# Shaping a Minibinder Against RuvC

The binder covers a broad surface of the crossover junction endodeoxyribonuclease RuvC: an exposed strand edge, the hydrophobic patch beside it, and neighbouring helices and loops rich in arginine and lysine. An 87-residue minibinder, it lays a hairpin along that edge and rests its helices on the adjoining surface.

Target sequence: MRGERIILGIDPGTIIMGYGLIRVLGNKAELLAMGVIHLDKMENHYMRLKRIFDRISGLIEEFNPDELAIEAPFFGKNVQSMLKLGRAQGVAMAAALKYDIPITEYVPMRIKQAITGNGNASKEQVAGMLQRYLKIPPSSMPKELDATDGLAAALCHHFLTSSPMTSASSSATKNWSDFVRQNPERIQGLRPKK

Starting binder sequence: DYYGGDWQGYGGDWIYRYRPSDAALDEPDLDEEAEMIAVALEQLLEQIDAFRADPTDATEENVDLFYRRLRYLIDLFADDFEAAARQ

Co-folded model of the target and the binder:
């Protein structure tokens, strides 16, 4: 019986599509994979859609995600670009639906807000927080930050769908003080992985 | 356009698969852990300053997200600090 779930995150694109996979157990999230699908060498839009479908299906067969978090388009592009982006998103969603994977959409501002607290954060700011939250080794961070865009969607989904906390401000203040002073929480072997 | 380090080809694309050997070694480096925490905590302090500068941004949803990130950060590092405290 699994007490864990695997979240696939996707940032749709017609030039580069980013993806990330995390394993969640309780409040802990662990990096499984991140990457990109390069579409820019394929000038035929329909071949780009086929590549997206084939690669997302392959990821699903390899990692067996339980949930898909996918970035939704935000209006502000020209109509042709929005149509192509919508098709790319639709194909990625179709690949997940073939395996009965539930889908949640997040707008870009929402993802940035969940990761950084700033809905207008730069890509560098988002990637930096992802590195910290997922303990990504510096040598493993990509030069092209498109590879972290999918992870952002996945971790956003975890933050927004984890069990509600008690929102008492005294609890937050106490936890901060305890952490700084290294006040020990009860350790019964492994923290949150239980 | 290209990716260094432990990245691998994947059907003409690039993928990084996390390996257990990428994790911390036998003992936690508490100075490295403290630096990672300090960077993440600085971001949380900036959020507090933003709430103070414009209290209308401190919606129930935004405050809840702040606490979820704070709890996540605390849990992320708690085991390493607890183990160090036992020594």
């Amino acid at each position: 019986m699994r007490g864990e779930r695997i979240i696939l995150g996707i940032d749709p694109g017609t030039i580069i599509m980013g993806y990330g996979l995390i394993r969640v157990l309780g409040n802990k999230a662990e990096l499984l994979a991140m990457g990109v699908i390069h579409l820019d060498k394929m000038e035929n839009h329909y071949m780009r859609l086929k590549r997206i479908f084939d690669r997302i299906s392959g990821l699903i067969e390899e990692f067996n995600p339980d949930e898909l978090a996918i970035e939704a388009p935000f209006f502000g592009k020209n109509v042709q670009s929005m149509l192509k982006l919508g098709r790319a998103q639709g194909v990625a969603m179709a690949a997940a639906l073939k395996y009965d994977i539930p889908i949640t959409e997040y707008v870009p501002m929402r993802i940035k807000q969940a990761i950084t607290g700033n809905g207008n954060a730069s890509k560098e700011q988002v990637a930096g927080m992802l590195q910290r939250y997922l303990k990504i080794p510096p040598s493993s961070m990509p030069k092209e930050l498109d590879a972290t865009d999918g992870l952002a969607a996945a971790l956003c989904h975890h933050f927004l769908t984890s069990s509600p906390m008690t929102s008492a401000s005294s609890s937050a203040t106490k936890n901060w003080s305890d952490f700084v002073r290294q006040n020990p929480e009860r350790i019964q072997g492994l923290r949150p992985k239980k | 356009d290209y990716y260094g380090g432990d990245w691998q080809g994947y059907g003409g694309d690039w993928i990084y698969r996390y390996r257990p050997s990428d994790a911390a070694l036998d003992e936690p480096d508490l100075d490295e852990e403290a630096e990672m925490i300090a960077v993440a905590l600085e971001q949380l302090l900036e959020q507090i300053d933003a709430f103070r500068a414009d209290p209308t941004d401190a919606t129930e949803e935004n405050v809840d997200l702040f606490y979820r990130r704070l709890r996540y950060l605390i849990d992320l590092f708690a085991d390493d600090f607890e183990a160090a405290a036992r020594q």

All structures and binding effects here are model predictions, and experiments might show something different. Each step mutates the parent sequence, meaning the best binder so far, and is compared with it.

## The hairpin and helix 3

Problem 1. W14Y: keep or toss, binding-wise?

Solution. Either; predicted binding is about the same, and the parent sequence stays. Binder Trp14, in strand 2, pairs its backbone with that of target Val36. Tyrosine loses this hydrogen bond and only grazes target Gly35, while binder Asp13 loses its salt bridge to target Arg51. New packing elsewhere, including binder Arg17 against target Phe63, may compensate.

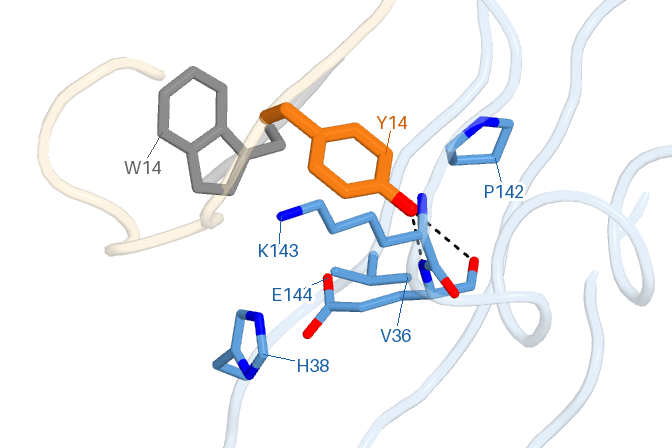
W14Y, with the old side chain in gray, the new in orange, and target residues including Val36, His38 and Pro142 in blue. Here and below, any dashes link polar atoms that lie close in one sampled model; the text follows the consensus of the predictions, so the two can differ.

Problem 2. Is R69H harmful or helpful?

Solution. Harmful, according to the prediction, so it is dropped. Binder Arg69, in helix 3, hydrogen-bonds to the backbone of target Gln113 and lies against target Tyr133 and Phe159. The histidine variant cannot be placed reliably, so its contacts are unknown. Perhaps a short, rigid ring cannot reach where a flexible polar side chain can.

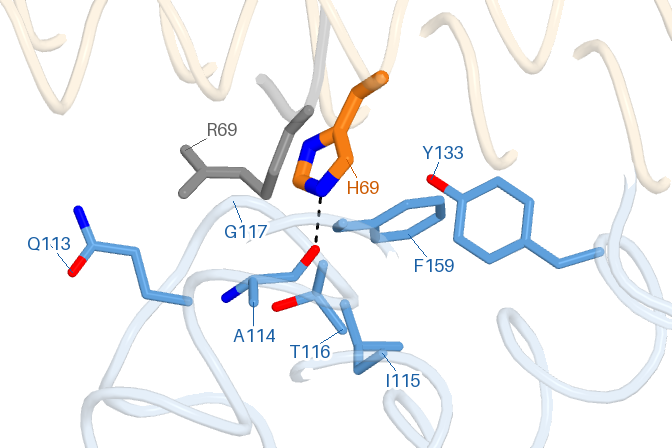
R69H near target Gln113, Tyr133 and Phe159.

Problem 3. Would I74L/R86E be considered an affinity-maturing change?

Solution. No, predicted affinity stays flat, and neither mutation is kept. Neither helix 3 position touches the target consistently, before or after. Losses elsewhere, including the hydrogen bond from binder Asn62 to target Gln113, carry no evident cost.

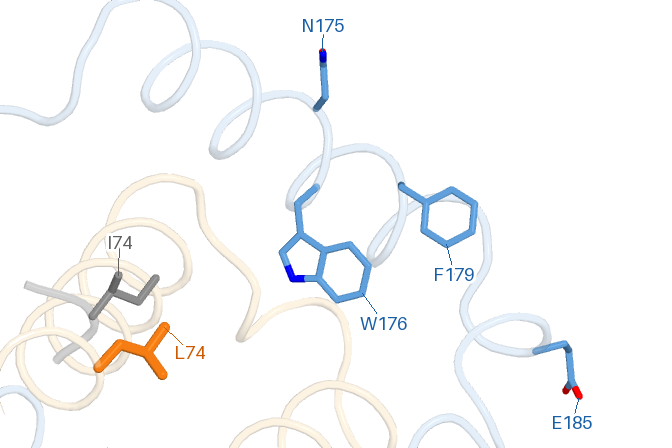
I74L with target Asn175, Trp176, Phe179 and Glu185.

Problem 4. True or false: compared with the parent sequence, I15F changes binding very little.

Solution. True, as modelled, and the parent sequence stands. Binder Ile15, in strand 2, sits on the hydrophobic patch of target Tyr19, Ala33 and Phe63. Phenylalanine meets the same residues, so its extra bulk seems to add little.

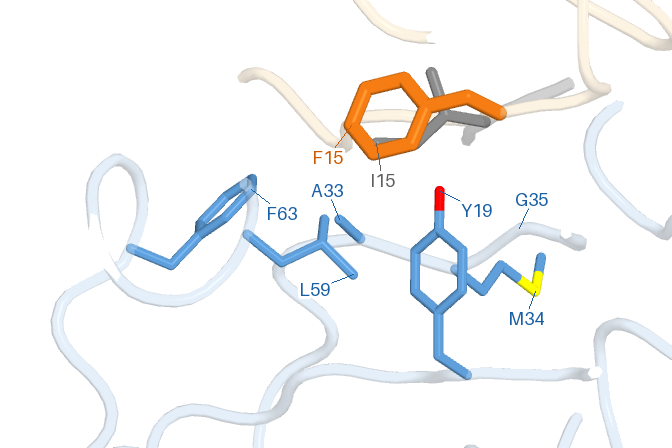
I15F beside target Tyr19, Ala33 and Phe63.

## The N-terminal loop and strand 2

Problem 5. D6P: keep or toss, binding-wise?

Solution. Keep; predicted binding improves greatly, and D6P enters the parent sequence. Binder Asp6 only brushes target Ser140, whereas proline packs against it. The binder shifts, gaining hydrogen bonds from its Tyr3, Gly11 and Asp13 to target Glu144, Arg51 and His38, respectively. It gives up backbone pairing with target Val36 and some helix 2 packing. Proline restricts the backbone and may hold this loop in a shape that suits the target.

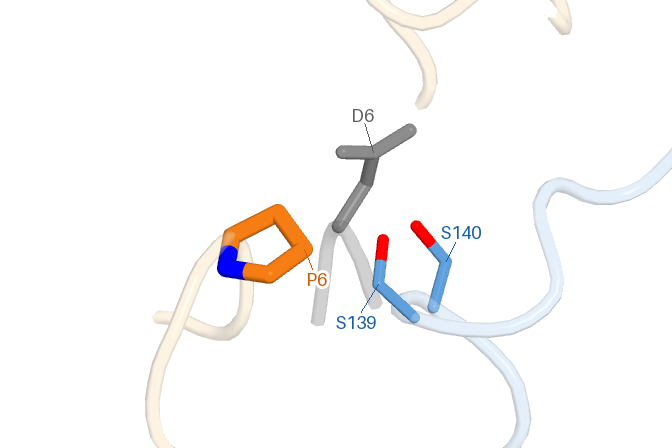
D6P beside target Ser139 and Ser140.

Problem 6. With D6P in place, is I15F harmful or helpful?

Solution. Very harmful, the prediction suggests, so isoleucine stays. Binder Ile15 here touches target Tyr19 and Ala33, and phenylalanine adds target Phe63. The binder shifts again, restoring backbone pairing with target Val36 but separating its own Tyr3 from target Pro142 and Glu144. Since the same mutation is neutral in step 4, the larger ring probably conflicts with the arrangement that proline favors.

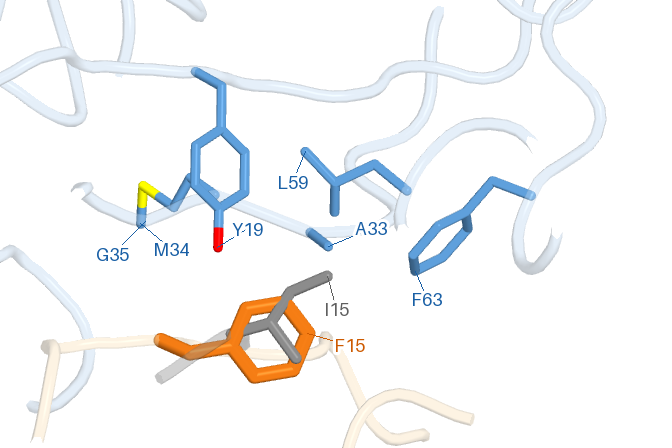
I15F with target Tyr19, Ala33, Leu59 and Phe63.

## The loop after helix 1, and helix 3

Problem 7. Would D26V/E60R count as an affinity-maturing change?

Solution. Yes, it is predicted to mature affinity, and both mutations are carried forward. Binder Asp26 has no lasting contact, but valine in this loop nestles against target Lys135 and Pro137. Binder Tyr18 and Asp22 also gain contacts there. In helix 3, binder Glu60 hydrogen-bonds to target Ser177, whereas arginine sits near the like charge of target Arg181. The nonpolar packing looks the likelier benefit, but neither mutation is tested alone.

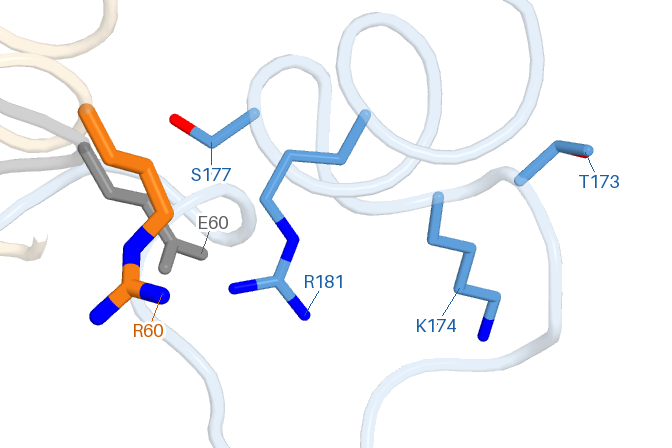
E60R near target Ser177 and Arg181.

Problem 8. True or false: D64G makes little difference to how the parent sequence binds.

Solution. True, by prediction, and it is not adopted. Binder Asp64, in helix 3, hydrogen-bonds to target Ser177, while glycine makes no steady contact. The salt bridge from binder Asp80 to target Lys135 also disappears. Such polar contacts may be worth little because water competes for them.

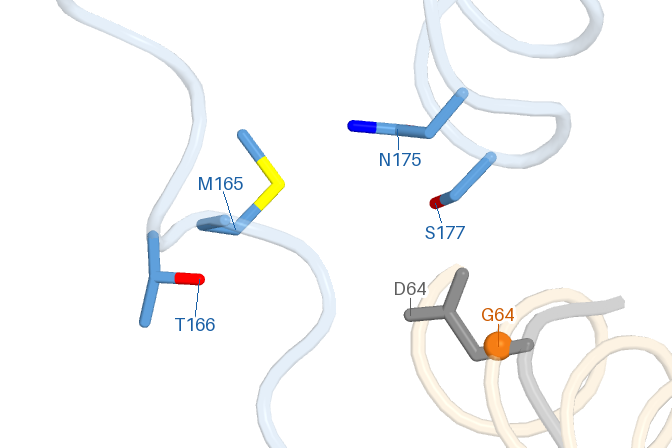
D64G near target Met165 and Ser177.

Problem 9. L65Y: keep or toss for binding?

Solution. Toss; predicted binding worsens. Binder Leu65, in helix 3, fits against target Ala114, Phe159 and Leu160. Tyrosine trades the contact with target Phe159 for one with target Gln113. This nonpolar patch seems to suit a compact aliphatic side chain better than a long ring with a polar tip.

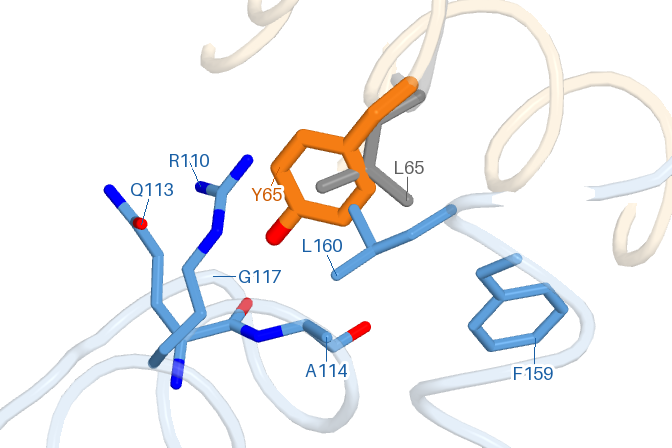
L65Y with target Gln113, Ala114, Phe159 and Leu160.

## The loop after strand 2

Problem 10. Is Y18F harmful or helpful?

Solution. Neither, as computed, so tyrosine remains. Binder Tyr18 packs against target Leu31, Leu32 and Lys135 and hydrogen-bonds to the lysine's backbone. Phenylalanine, lacking the hydroxyl, loses the lysine but retains the leucine packing and the backbone pairing with target Leu32. The hydroxyl appears dispensable.

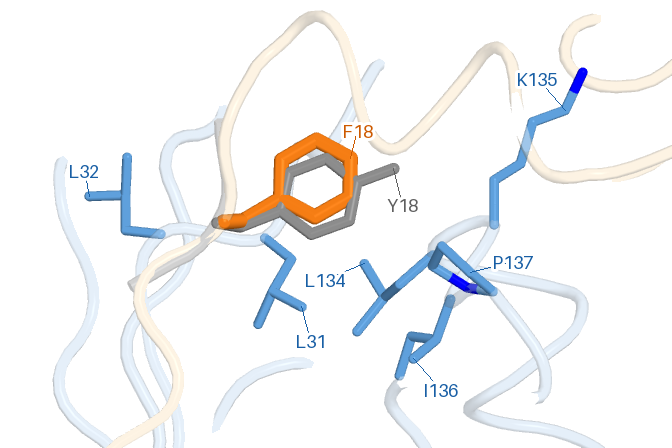
Y18F beside target Leu31, Leu32 and Lys135.

Problem 11. Would Y18I/D80G be considered affinity-maturing?

Solution. No, it erodes predicted affinity and is discarded. Like phenylalanine, binder Ile18 keeps target Leu31 and Leu32 but releases target Lys135. Glycine at binder position 80, in helix 3, removes the salt bridge to that same lysine. Steps 8 and 10 tolerate each loss separately, so losing both may matter. However, hairpin contacts with target His38, Arg55 and Leu59 also weaken, and neither mutation can be singled out.

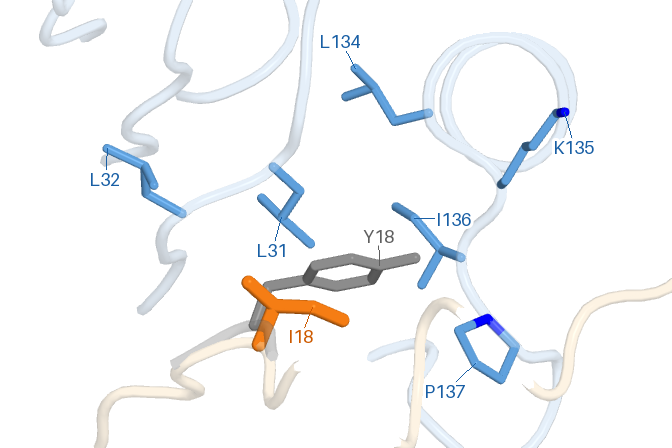
Y18I beside target Leu31, Leu32 and Lys135.

## Helices 2 and 3

Problem 12. True or false: compared with the parent sequence, D49W/D75Y changes binding very little.

Solution. False; modelled binding deteriorates, and the pair is dropped. Binder Asp49, in helix 2, forms a salt bridge with target Arg191. Tryptophan spreads over target Ile187, Gln188 and Arg191 but cannot pair with the charge. Binder position 75, in helix 3, only skims target Asn27 with either residue. Losing negative charge beside a basic surface may outweigh the added packing, though the mutations are not separated.

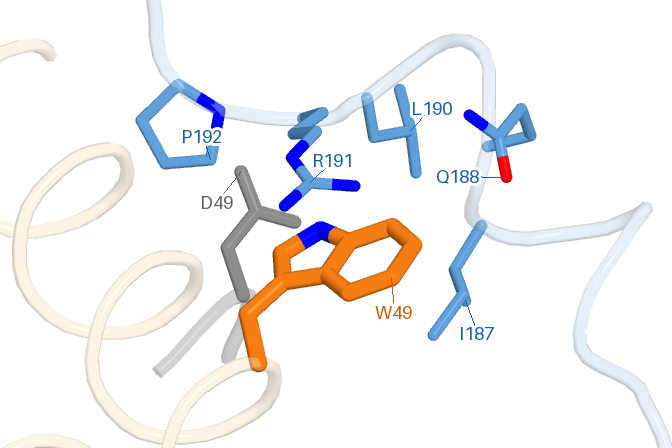
D49W with target Ile187, Gln188 and Arg191.

Problem 13. R68A/R69Q: keep or toss, binding-wise?

Solution. Either; expected binding is essentially unaffected, and the parent sequence stays. In helix 3, binder Arg68 hydrogen-bonds to the backbones of target Phe159 and Leu160, while alanine simply rests on that phenylalanine. Replacing binder Arg69 with glutamine gives up target Tyr133, keeps target Phe159, and adds hydrogen bonds to the backbones of target Gln113 and Ala114. These may offset the losses, and neither positive charge seems essential.

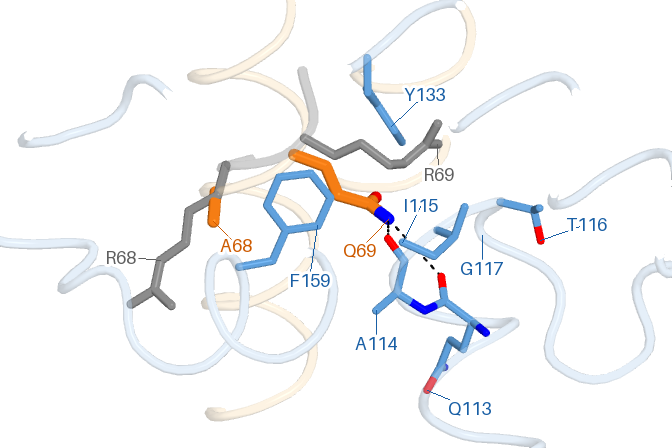
R68A/R69Q near target Gln113, Ala114, Tyr133 and Phe159.

## Strand 2 and helices 1 and 2

Problem 14. Is D13W harmful or helpful?

Solution. Neither, going by the prediction, and it is not kept. Binder Asp13, in strand 2, hydrogen-bonds to target His38 and forms a salt bridge with target Arg51. Tryptophan instead lies against target Ile37 and Arg55, while binder Tyr3 takes over the histidine. This exchange may balance the lost polar contacts.

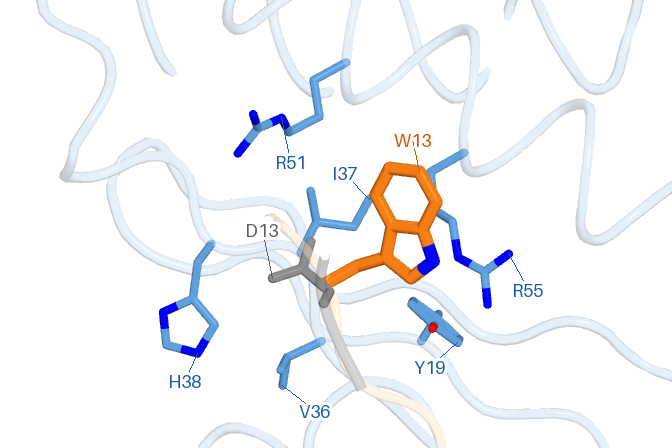
D13W with target Ile37, His38, Arg51 and Arg55.

Problem 15. Would D22E/M36V be an affinity-maturing change?

Solution. No, computed affinity falls, so both mutations are dropped. In helix 1, binder Glu22 retains aspartate's contact with target Pro137 and adds a hydrogen bond to target Ser140. In helix 2, binder Met36 lies along target Met129 and Arg132, whereas valine scarcely reaches the former. Binder Glu32 also stops packing against target Arg132. The shorter side chain is a plausible cause, but it is not tested alone.

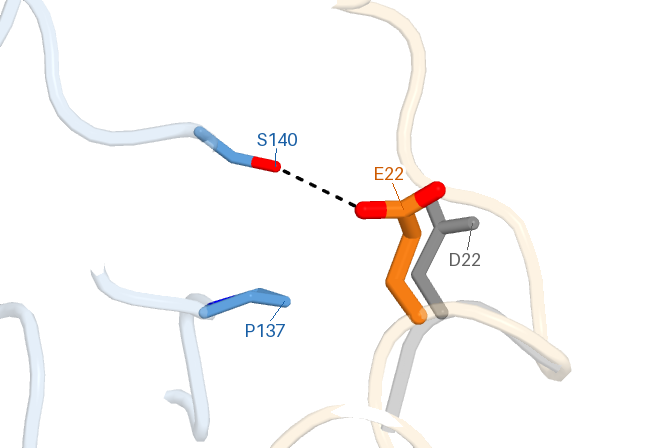
D22E beside target Pro137 and Ser140.

## The whole interface

The best design carries D6P/D26V/E60R and is predicted to bind far better than the start, with a confidently modelled interface.

Final binder sequence: DYYGGPWQGYGGDWIYRYRPSDAALVEPDLDEEAEMIAVALEQLLEQIDAFRADPTDATRENVDLFYRRLRYLIDLFADDFEAAARQ

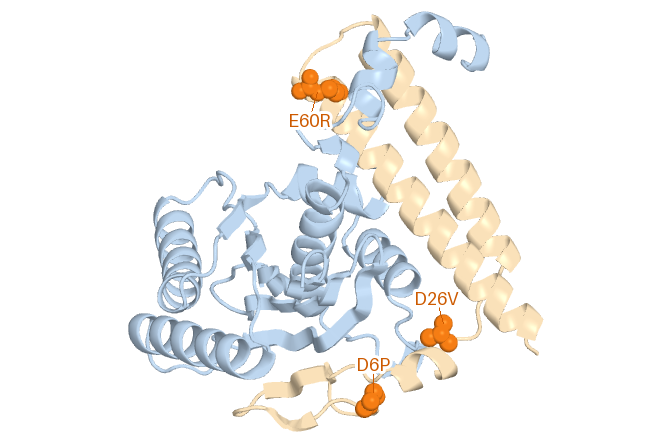
The final complex, with the target in pale blue, the binder in pale orange, and the D6P/D26V/E60R side chains as orange spheres.

Along the strand edge, the predictions favor binder Tyr16 and Tyr18 pairing backbones with target Met34 and Leu32, and binder Ile15 covering the adjacent hydrophobic patch. Proline at binder position 6, against target Ser140, gives the clearest gain. Binder Val26, on target Lys135 and Pro137, is favored together with binder Arg60.

On the helical side, the favored binder sets its Leu65 and Tyr72 around target Phe159, with a flexible polar side chain at its position 69. It also retains a long nonpolar residue at position 36 and an acid at position 49, although that evidence comes from paired mutations. Binder positions 13, 14 and 64 tolerate the replacements tried, and position 18 accepts phenylalanine.

The predictions argue against histidine at binder position 69, tyrosine at 65, and phenylalanine at 15 once Pro6 is present. More tentatively, they discourage removing both the packing of binder Tyr18 and the charge of binder Asp80 from target Lys135.